# Reshaping a nanobody against a staphylococcal protein

The target is a glycerol-3-phosphate dehydrogenase C-terminal domain-containing protein from Staphylococcus.

Target sequence: NTKGLAISGGDVGGSKNFDAFVEQKVDVAKGFGIDEDVARRLASKYGSNVDELFNIAQTFQYHDSKLPLEIYVELVYSIQQEMVYKPNDFLVRRSGKMYFNIKDVLDYKDAVIDIMADMLDYSPAQIEAYTEEVEQAIKEAQHGNNQPAVKE

Starting nanobody, numbered sequentially: EVQLLESGGGLVQPGGSLRLSCAASGRTDSLNLMGWFRQAPGKGREFVATIRVDNGAKYYGDSVKGRFTISRDNSKNTAYLQMNSLRAEDTAVYYCAAIVIDRLAKLDLTATMYWGQGTQVTVSS

The predicted pose of the binder on its target:
């Protein structure tokens, strides 16, 4: 699980060199038709790896997707580059924190499962089992989890 | 595979104009986006302009907006970059770029970026 890594190469937030890097990637993202705010968040999170997310974004129009572009590219990247296999691997961090706020999980879980089922060729039994795992994670988050809400 | 062939570079005085062409050949039926990036000596590649194949939407870098115009001839799979009011700062190697979308399975899509060899534009007083 690589969800704990923010930026390859050891960069820290707030440095002038990192800020300039991020803004250069935002400029590049304009060429791919990606909103500046989305591009800035992705570049900050993925560092130099963000170029691959920009490429993935070009496939967004071919999906009947109920996901926002930002979540879509993060999902596809996680499958292709981070060896994510189960829906909970994407939706729930190993440390027990919900990757998204509970509202976003509820809004997007079906689309996440559908896309992963297609991309990873899940059997019906896998779909059922993984859906149950997501539902259990939601119940645990609702019943005593002090996790802060993740911004939309 | 897709091959990209640029042409139209050269030497021009400040305030002058050039028109770059990029002809795509090979698997052109899966082209998604064509465009131009540039690289000046000692700098990284800078976005210049792109055009989407499906709907014709155009995007420009801030430094060229208002001076450069991208267009595409769909029948020839060729993108053009009209460069007006050229400045010394526009001196660079200009690379054509294209994105091809491949469908490997139902929803298993891959985007691949191809680059041309580059054409030199020199703006010299």
């Amino acid at each position: 699980n690589t969800k704990g890594l923010a930026i390859s190469g050891g960069d820290v937030g707030g440095s002038k060199n990192f800020d300039a890097f991020v803004e250069q990637k935002v400029d590049v993202a304009k060429g791919f038709g990606i909103d500046e705010d989305v591009a800035r968040r992705l570049a900050s999170k993925y560092g130099s790896n963000v170029d691959e997310l920009f490429n993935i974004a070009q496939t967004f129009q071919y999906h009947d997707s109920k996901l926002p572009l930002e979540i879509y590219v993060e999902l596809v990247y996680s499958i292709q580059q981070e060896m994510v296999y189960k829906p909970n691997d994407f939706l729930v961090r190993r440390s027990g924190k919900m990757y998204f706020n509970i509202k976003d999980v509820l809004d997007y879980k079906d689309a996440v499962i559908d896309i992963m089922a297609d991309m990873l060729d899940y059997s019906p039994a896998q779909i059922e089992a993984y859906t149950e795992e997501v539902e259990q994670a939601i119940k645990e988050a609702q019943h005593g989890n002090n996790q802060p809400a993740v911004k939309e | 595979e897709v091959q990209l062939l640029e042409s139209g570079g050269g030497l021009v005085q400040p305030g002058g104009s050039l028109r770059l062409s990029c002809a795509a050949s090979g698997r052109t039926d899966s082209l998604n986006l064509m465009g131009w990036f540039r690289q000046a000596p000692g700098k990284g590649r800078e976005f210049v302009a792109t055009i989407r194949v499906d709907n014709g939407a155009k995007y420009y870098g801030d430094s060229v907006k208002g001076r450069f115009t991208i267009s595409r001839d769909n029948s020839k799979n060729t993108a053009y970059l009209q460069m007006n009011s050229l400045r010394a700062e526009d001196t660079a190697v200009y690379y054509c770029a294209a994105i091809v979308i491949d469908r490997l399975a139902k929803l298993d899509l891959t985007a691949t970026m191809y680059w041309g060899q580059g054409t030199q534009v020199t703006v010299s007083s």

All structures and binding outcomes here are computed predictions, and none was measured in an experiment.

## The edges of CDR2 and CDR3

The first mutant combined D54I in CDR2 with A105S in CDR3. D54 had hydrogen-bonded to target Q61, while A105 had no stable partner. The mutant ranked higher and became the parent sequence. I54 made no lasting contact, but S105 hydrogen-bonded to target D118, and binder R52 gained a bond to the backbone of target F32. A small hydroxyl suits a carboxylate partner, though either change could have driven the gain.

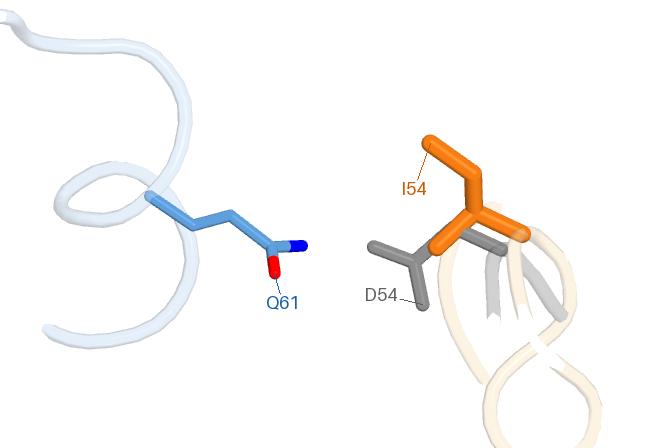
D54I beside target Q61, with the old side chain gray, the new one orange and target residues blue. Only one of the repeated predictions is pictured each time, with dashes for its possible hydrogen bonds; a bond that most other predictions lack is treated as absent in the text.

Next came I99F, D108L, L109D and T112N, all in CDR3. I99 had packed against target F32 and Q58, and L109 against target T59, Y62 and H63. D108 had touched target M119 and bonded to target D118 through its backbone, while T112 grazed target N55. This mutant ranked far lower. F99 kept its partners and N112 reached target K3, but L108 disengaged and D109 held only target H63. Putting a charge in place of a packed leucine was plausibly costly.

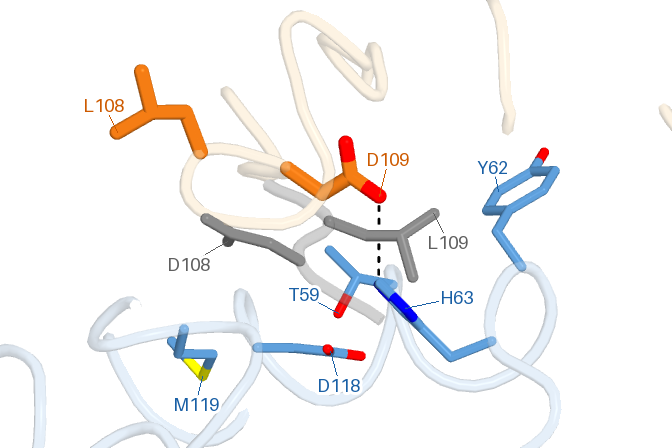
L109D and D108L with target T59, Y62, H63, D118 and M119.

I101V shortened a side chain lying against target Q58, T59 and Y62, and T112Y enlarged the one beside target N55. The pair ranked lower. V101 retained only target Y62, and Y112 met target K3. Binder S105 lost its bond to target D118 and binder L107 left target H63, suggesting a disturbance along the loop.

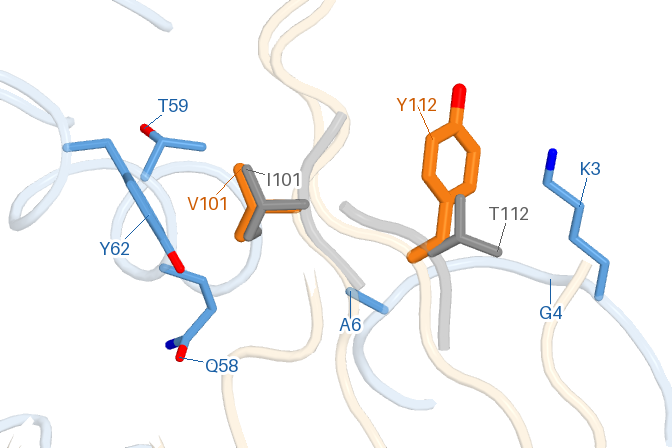
I101V and T112Y, superposed near target K3, Q58, T59 and Y62.

## CDR1 and the loops beside it

L33N replaced a CDR1 leucine resting on target F32. With it came K106H, at the fringe of target D118, and L109N, against target T59, Y62 and H63. The result ranked far below the parent sequence, and no reliable binding arrangement was predicted. Both leucines had become polar, which probably removed useful hydrophobic packing.

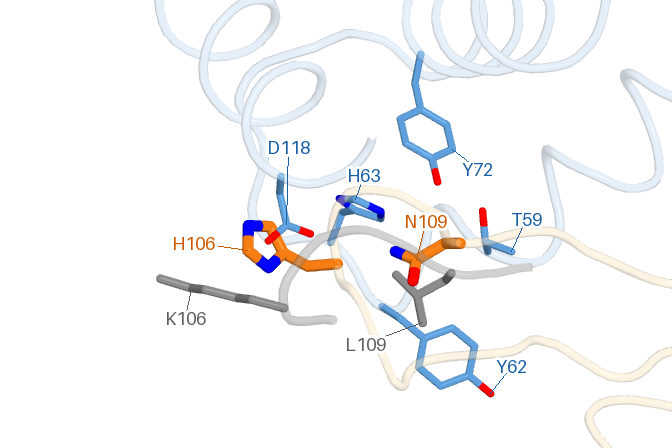
L109N and K106H, overlaid on the parent pose near target T59, Y62, H63 and D118.

N32T and R103I altered two neighbors of target Y62, to which N32 had hydrogen-bonded and which R103 had only brushed. The mutant ranked much lower. I103 packed against that tyrosine, but T32 lost the bond and merely skimmed target Q58 and Q61. The nanobody shifted, taking framework F37 off target F32. Threonine may have been too short to preserve the polar link.

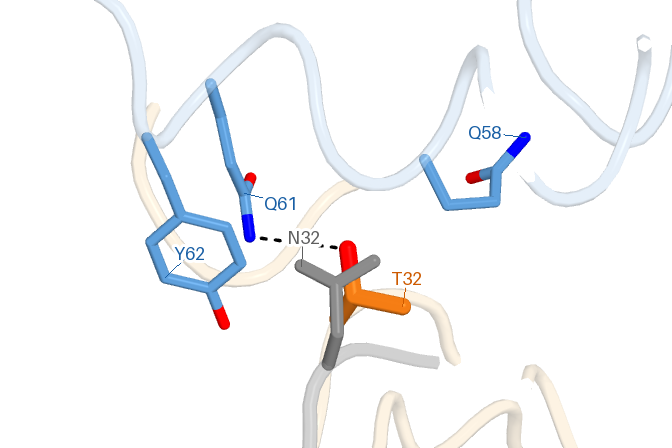
N32T with target Q58, Q61 and Y62.

Another mutant paired L33D with R52Q. L33 had sat on target F32, and R52 had bonded to that residue's backbone and to target Q58. It ranked far lower, without a dependable pose. A carboxylate is a poor partner for a phenyl ring, and glutamine may have offered too little in place of arginine.

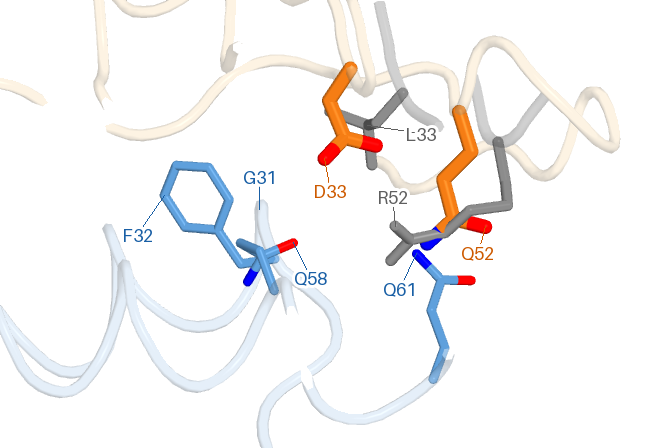
R52Q and L33D with target G31, F32, Q58 and Q61.

## CDR3 along target Y62, H63 and D118

S105G removed the hydroxyl bonded to target D118, while L109I moved the branch point of the side chain against target T59, Y62 and H63. Together they ranked lower. I109 kept those partners, but G105 made no stable contact and binder I101 slipped off target T59. Both the missing bond and the altered shape could have mattered.

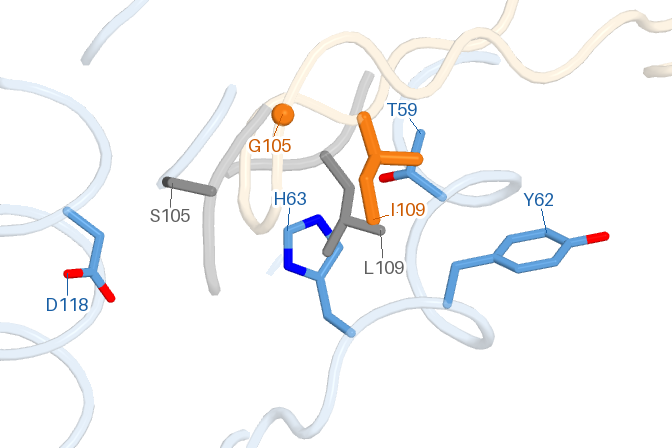
L109I and S105G with target T59, Y62, H63 and D118.

I99P and S105I were tested with T110K and T112S. I99 had packed on target F32 and Q58, and S105 had bonded to target D118; T110 had lightly touched target T59 and Q80, and T112 target N55. The ranking fell sharply, and the model could not place the nanobody reliably. Proline may have distorted CDR3, and isoleucine could not replace serine's hydrogen bond.

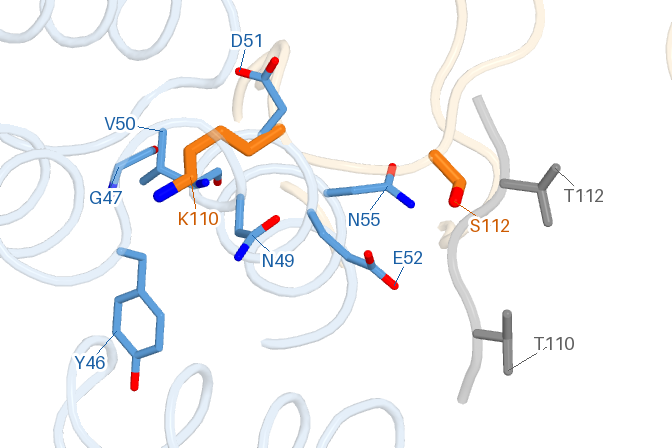
T112S and T110K, overlaid on the parent pose near target D51, E52 and N55.

The following mutant carried I101V, S105D, L109M and T112E. I101 and L109 had shared target T59 and Y62, S105 had engaged target D118, and T112 had bordered target N55. It ranked lower than the parent sequence. In a shifted pose, V101 lost target T59, M109 lost target H63, and E112 just reached target G4. D105 had no steady partner, as might be expected of an acid placed near another acid.

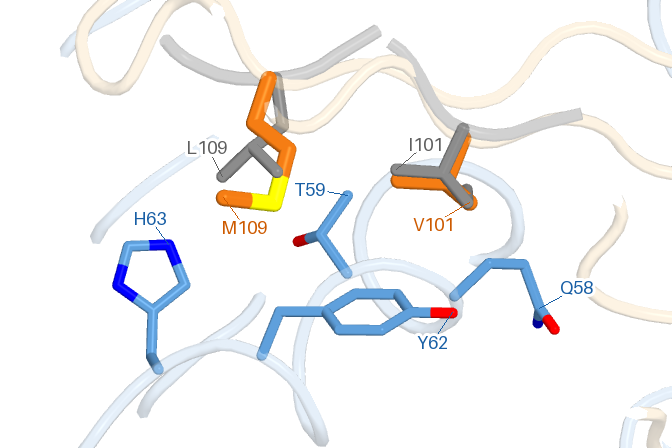
L109M and I101V, superposed near target Q58, T59, Y62 and H63.

R103M and K106Y replaced two basic residues that had only skirted target Y62 and D118, respectively. This pair ranked lower. M103 packed against target Y62 and Y106 remained peripheral, while binder S105 and L107 lost their bonds to target D118 and H63. The original residues may have supported the loop's shape despite touching little themselves.

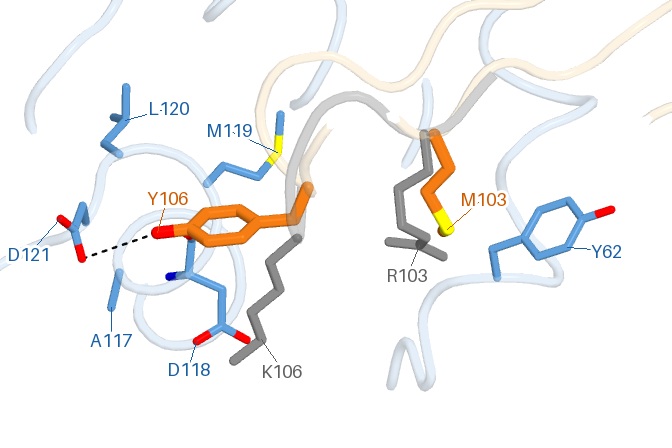
K106Y and R103M, superposed near target Y62, D118 and M119.

I99L, at the contact with target F32 and Q58, accompanied L107V. L107 had packed against target H63, D114, I115 and D118, with backbone bonds to H63 and D118. Although chemically conservative, the mutant ranked far lower. L99 kept only target Q58, and V107 gave up target D114 and its backbone bonds while reaching target M119. Binder L33 also left target F32. Valine may have been too short for the site around position 107.

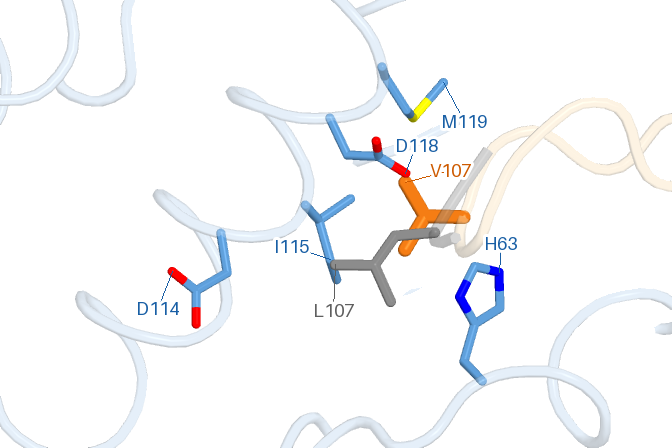
L107V with target H63, D114, I115, D118 and M119.

L107V was then combined with L33F, at target F32, and Y59K, where the CDR2 tyrosine had rested on target G33. A much lower ranking followed. F33 moved to target Q58, K59 stayed on target G33, and V107 touched only target D118 and M119. The larger ring apparently did not fit leucine's place, although the diminished contact at 107 could also explain the drop.

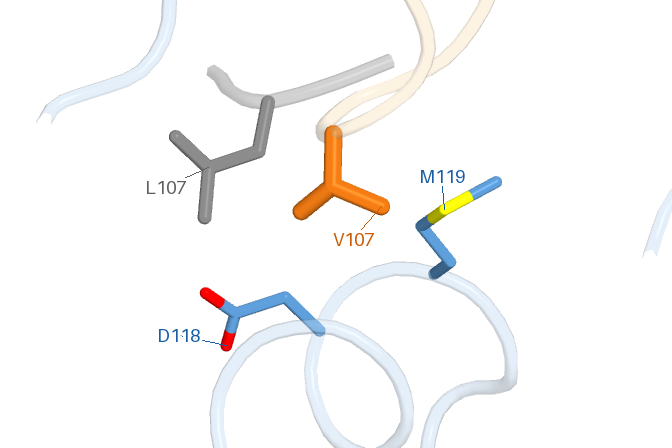
L107V, superposed near target D118 and M119.

I99T, S105K, L107F and L109P changed CDR3 where it had met the target at F32, at D118, at H63 and I115, and at T59 and Y62, respectively. The mutant ranked far lower and yielded no trustworthy pose. Proline at 109 might have bent the loop, but with so much altered, the result said little about any single side chain.

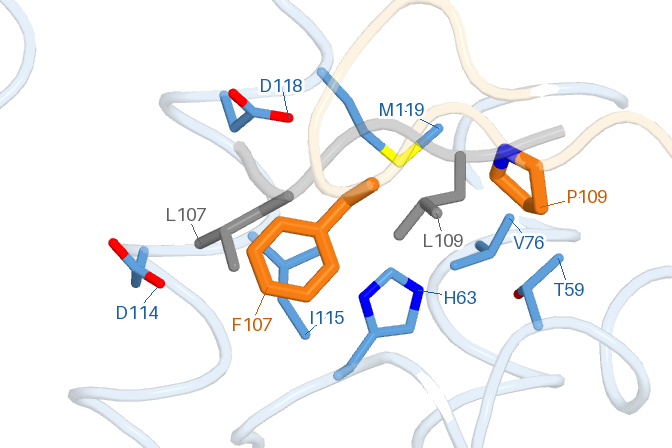
L107F and L109P with target T59, H63, D114, I115 and D118.

I99Q and L109R put polar groups where hydrophobic ones had packed on target F32 and Y62, and D108E lengthened the acid beside target D118 and M119. This combination ranked well below the parent sequence. The pose moved: Q99 kept only target Q58, R109 held only target T59, and E108 lost contact. Binder K106 gained salt bridges to target D118 and D121, which apparently could not offset the lost packing.

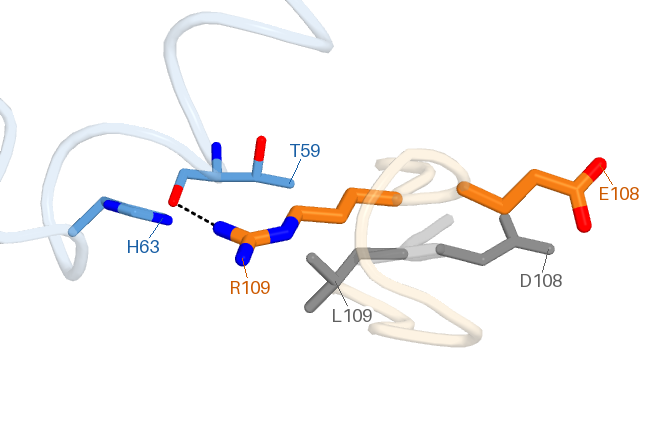
L109R and D108E, superposed near target T59 and H63.

## The loops around target F32, Q58 and I115

R52F, I54T, I101V and L104R came next. R52 had bonded to target Q58 and the backbone of target F32, and I101 had packed on target Q58, T59 and Y62. Neither I54 nor L104 had a stable partner. The mutant ranked higher and became the parent sequence.

F52 packed against target F32, and V101 retained target T59 and Y62. T54 grazed target Q61 and Y62, and R104 grazed target Q80. Binder N32 gained a hydrogen bond to target Q58, and binder R103 one to the backbone of target Y62. Aromatic packing, which glutamine at 52 could not have offered, was a plausible contributor. I101V had also appeared in lower-ranking mutants, so its own effect remained unclear.

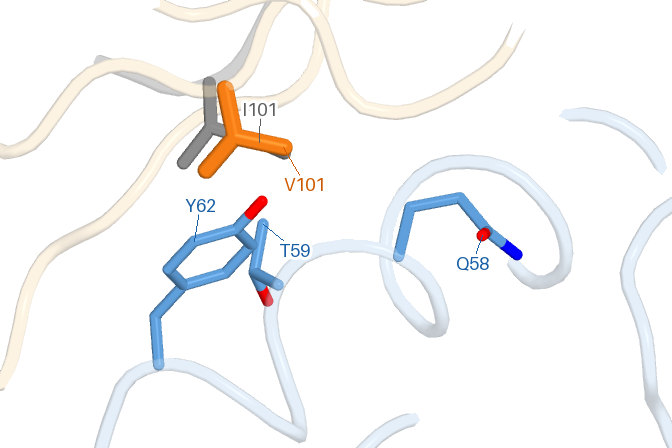
I101V with target Q58, T59 and Y62.

On this background came N32H, I99V and L107Y. N32 had bonded to target Q58, Q61 and Y62, I99 had packed on target F32 and Q58, and L107 had lain against target H63, D114, I115 and D118. Ranking higher, this mutant took over as the parent sequence.

H32 bonded to target Q58 and Y62 and packed against both, as well as target Q61. Y107 kept leucine's partners, and the backbone of binder A111 bonded to target N55. V99 retained only target Q58, so position 99 did not have to touch target F32. Histidine's combination of a ring and polar atoms may have helped, though no change was tested alone.

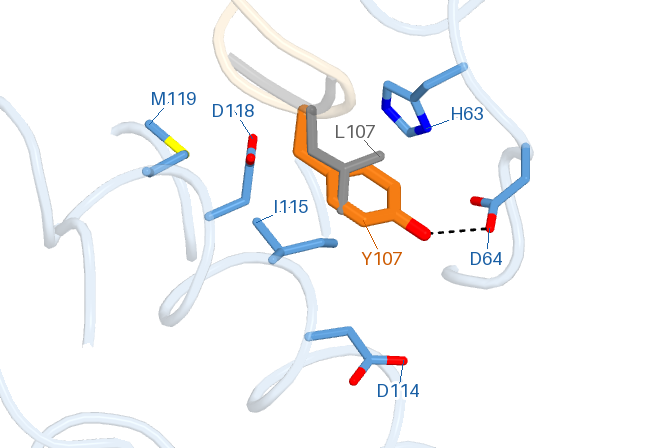
L107Y with target H63, D64, D114, I115, D118 and M119.

Y59W enlarged the ring on target K30 and G33, Y107R replaced the ring between target H63 and D118, and L109V shortened the side chain on target T59 and Y62. The mutant ranked far lower, with no convincing pose. Arginine might seem suited to the nearby acids, but the site may have depended more on a well-fitted nonpolar surface. The other changes could equally have been responsible.

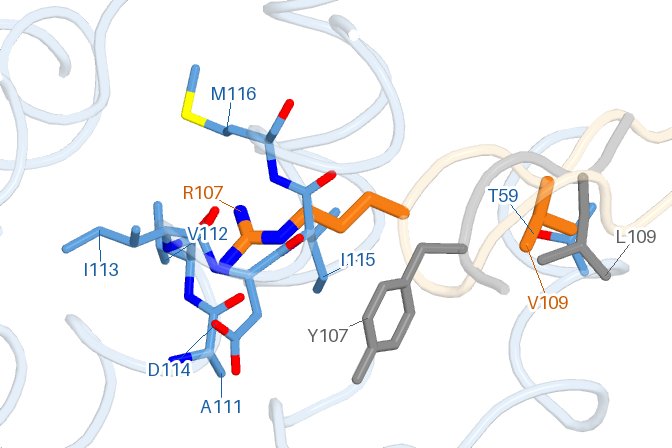
Y107R and L109V, overlaid on the parent pose near target T59, D114 and I115.

L33H and S105N altered the leucine on target F32 and the serine bonded to target D118. They ranked much lower, leaving the binding arrangement uncertain. Histidine probably matched the hydrophobic contact poorly, and asparagine may have been too large for serine's place.

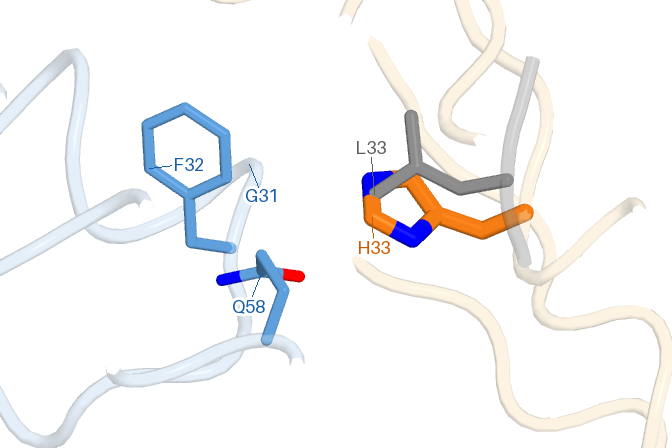
L33H with target G31, F32 and Q58.

## The whole interface

The best design was the mutant that added N32H, I99V and L107Y. It also carried R52F, D54T, I101V, L104R and A105S relative to the starting nanobody. It ranked far higher than the start, with a confidently predicted interface.

Final sequence: EVQLLESGGGLVQPGGSLRLSCAASGRTDSLHLMGWFRQAPGKGREFVATIFVTNGAKYYGDSVKGRFTISRDNSKNTAYLQMNSLRAEDTAVYYCAAVVVDRRSKYDLTATMYWGQGTQVTVSS

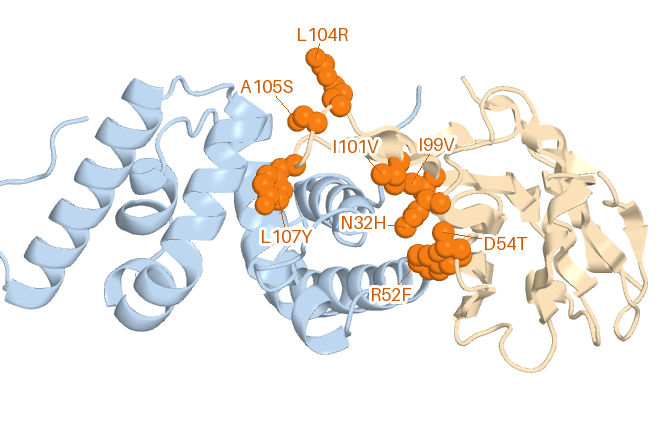
The final complex, with the target pale blue, the nanobody pale orange and the changed side chains as orange spheres.

The predictions favored a hydrophobic cluster around target F32, supplied by binder L33, F37, F52 and M113. Every mutant that replaced L33, whether with a polar, charged or aromatic residue, ranked far lower. Beside this cluster, binder F47, T50 and Y59 covered target K30 to G33, and binder D62 formed a salt bridge with target K30.

Along target Q58, T59 and Y62, the favored design used aliphatic side chains at binder positions 99, 101 and 109, with hydrogen bonds from binder H32 and R103. No mutant replacing L109 ranked higher, even with a similar residue. Around target H63, I115 and D118, the predictions favored tyrosine or leucine at binder position 107, a small hydroxyl at 105, and the backbone bond from binder D108.

Because the changes always came in groups, these preferences remain inferences. On that basis, the predictions argued against polar residues at binder positions 33 and 109, proline at 99 or 109, valine or arginine at 107, and giving up close packing for extra salt bridges.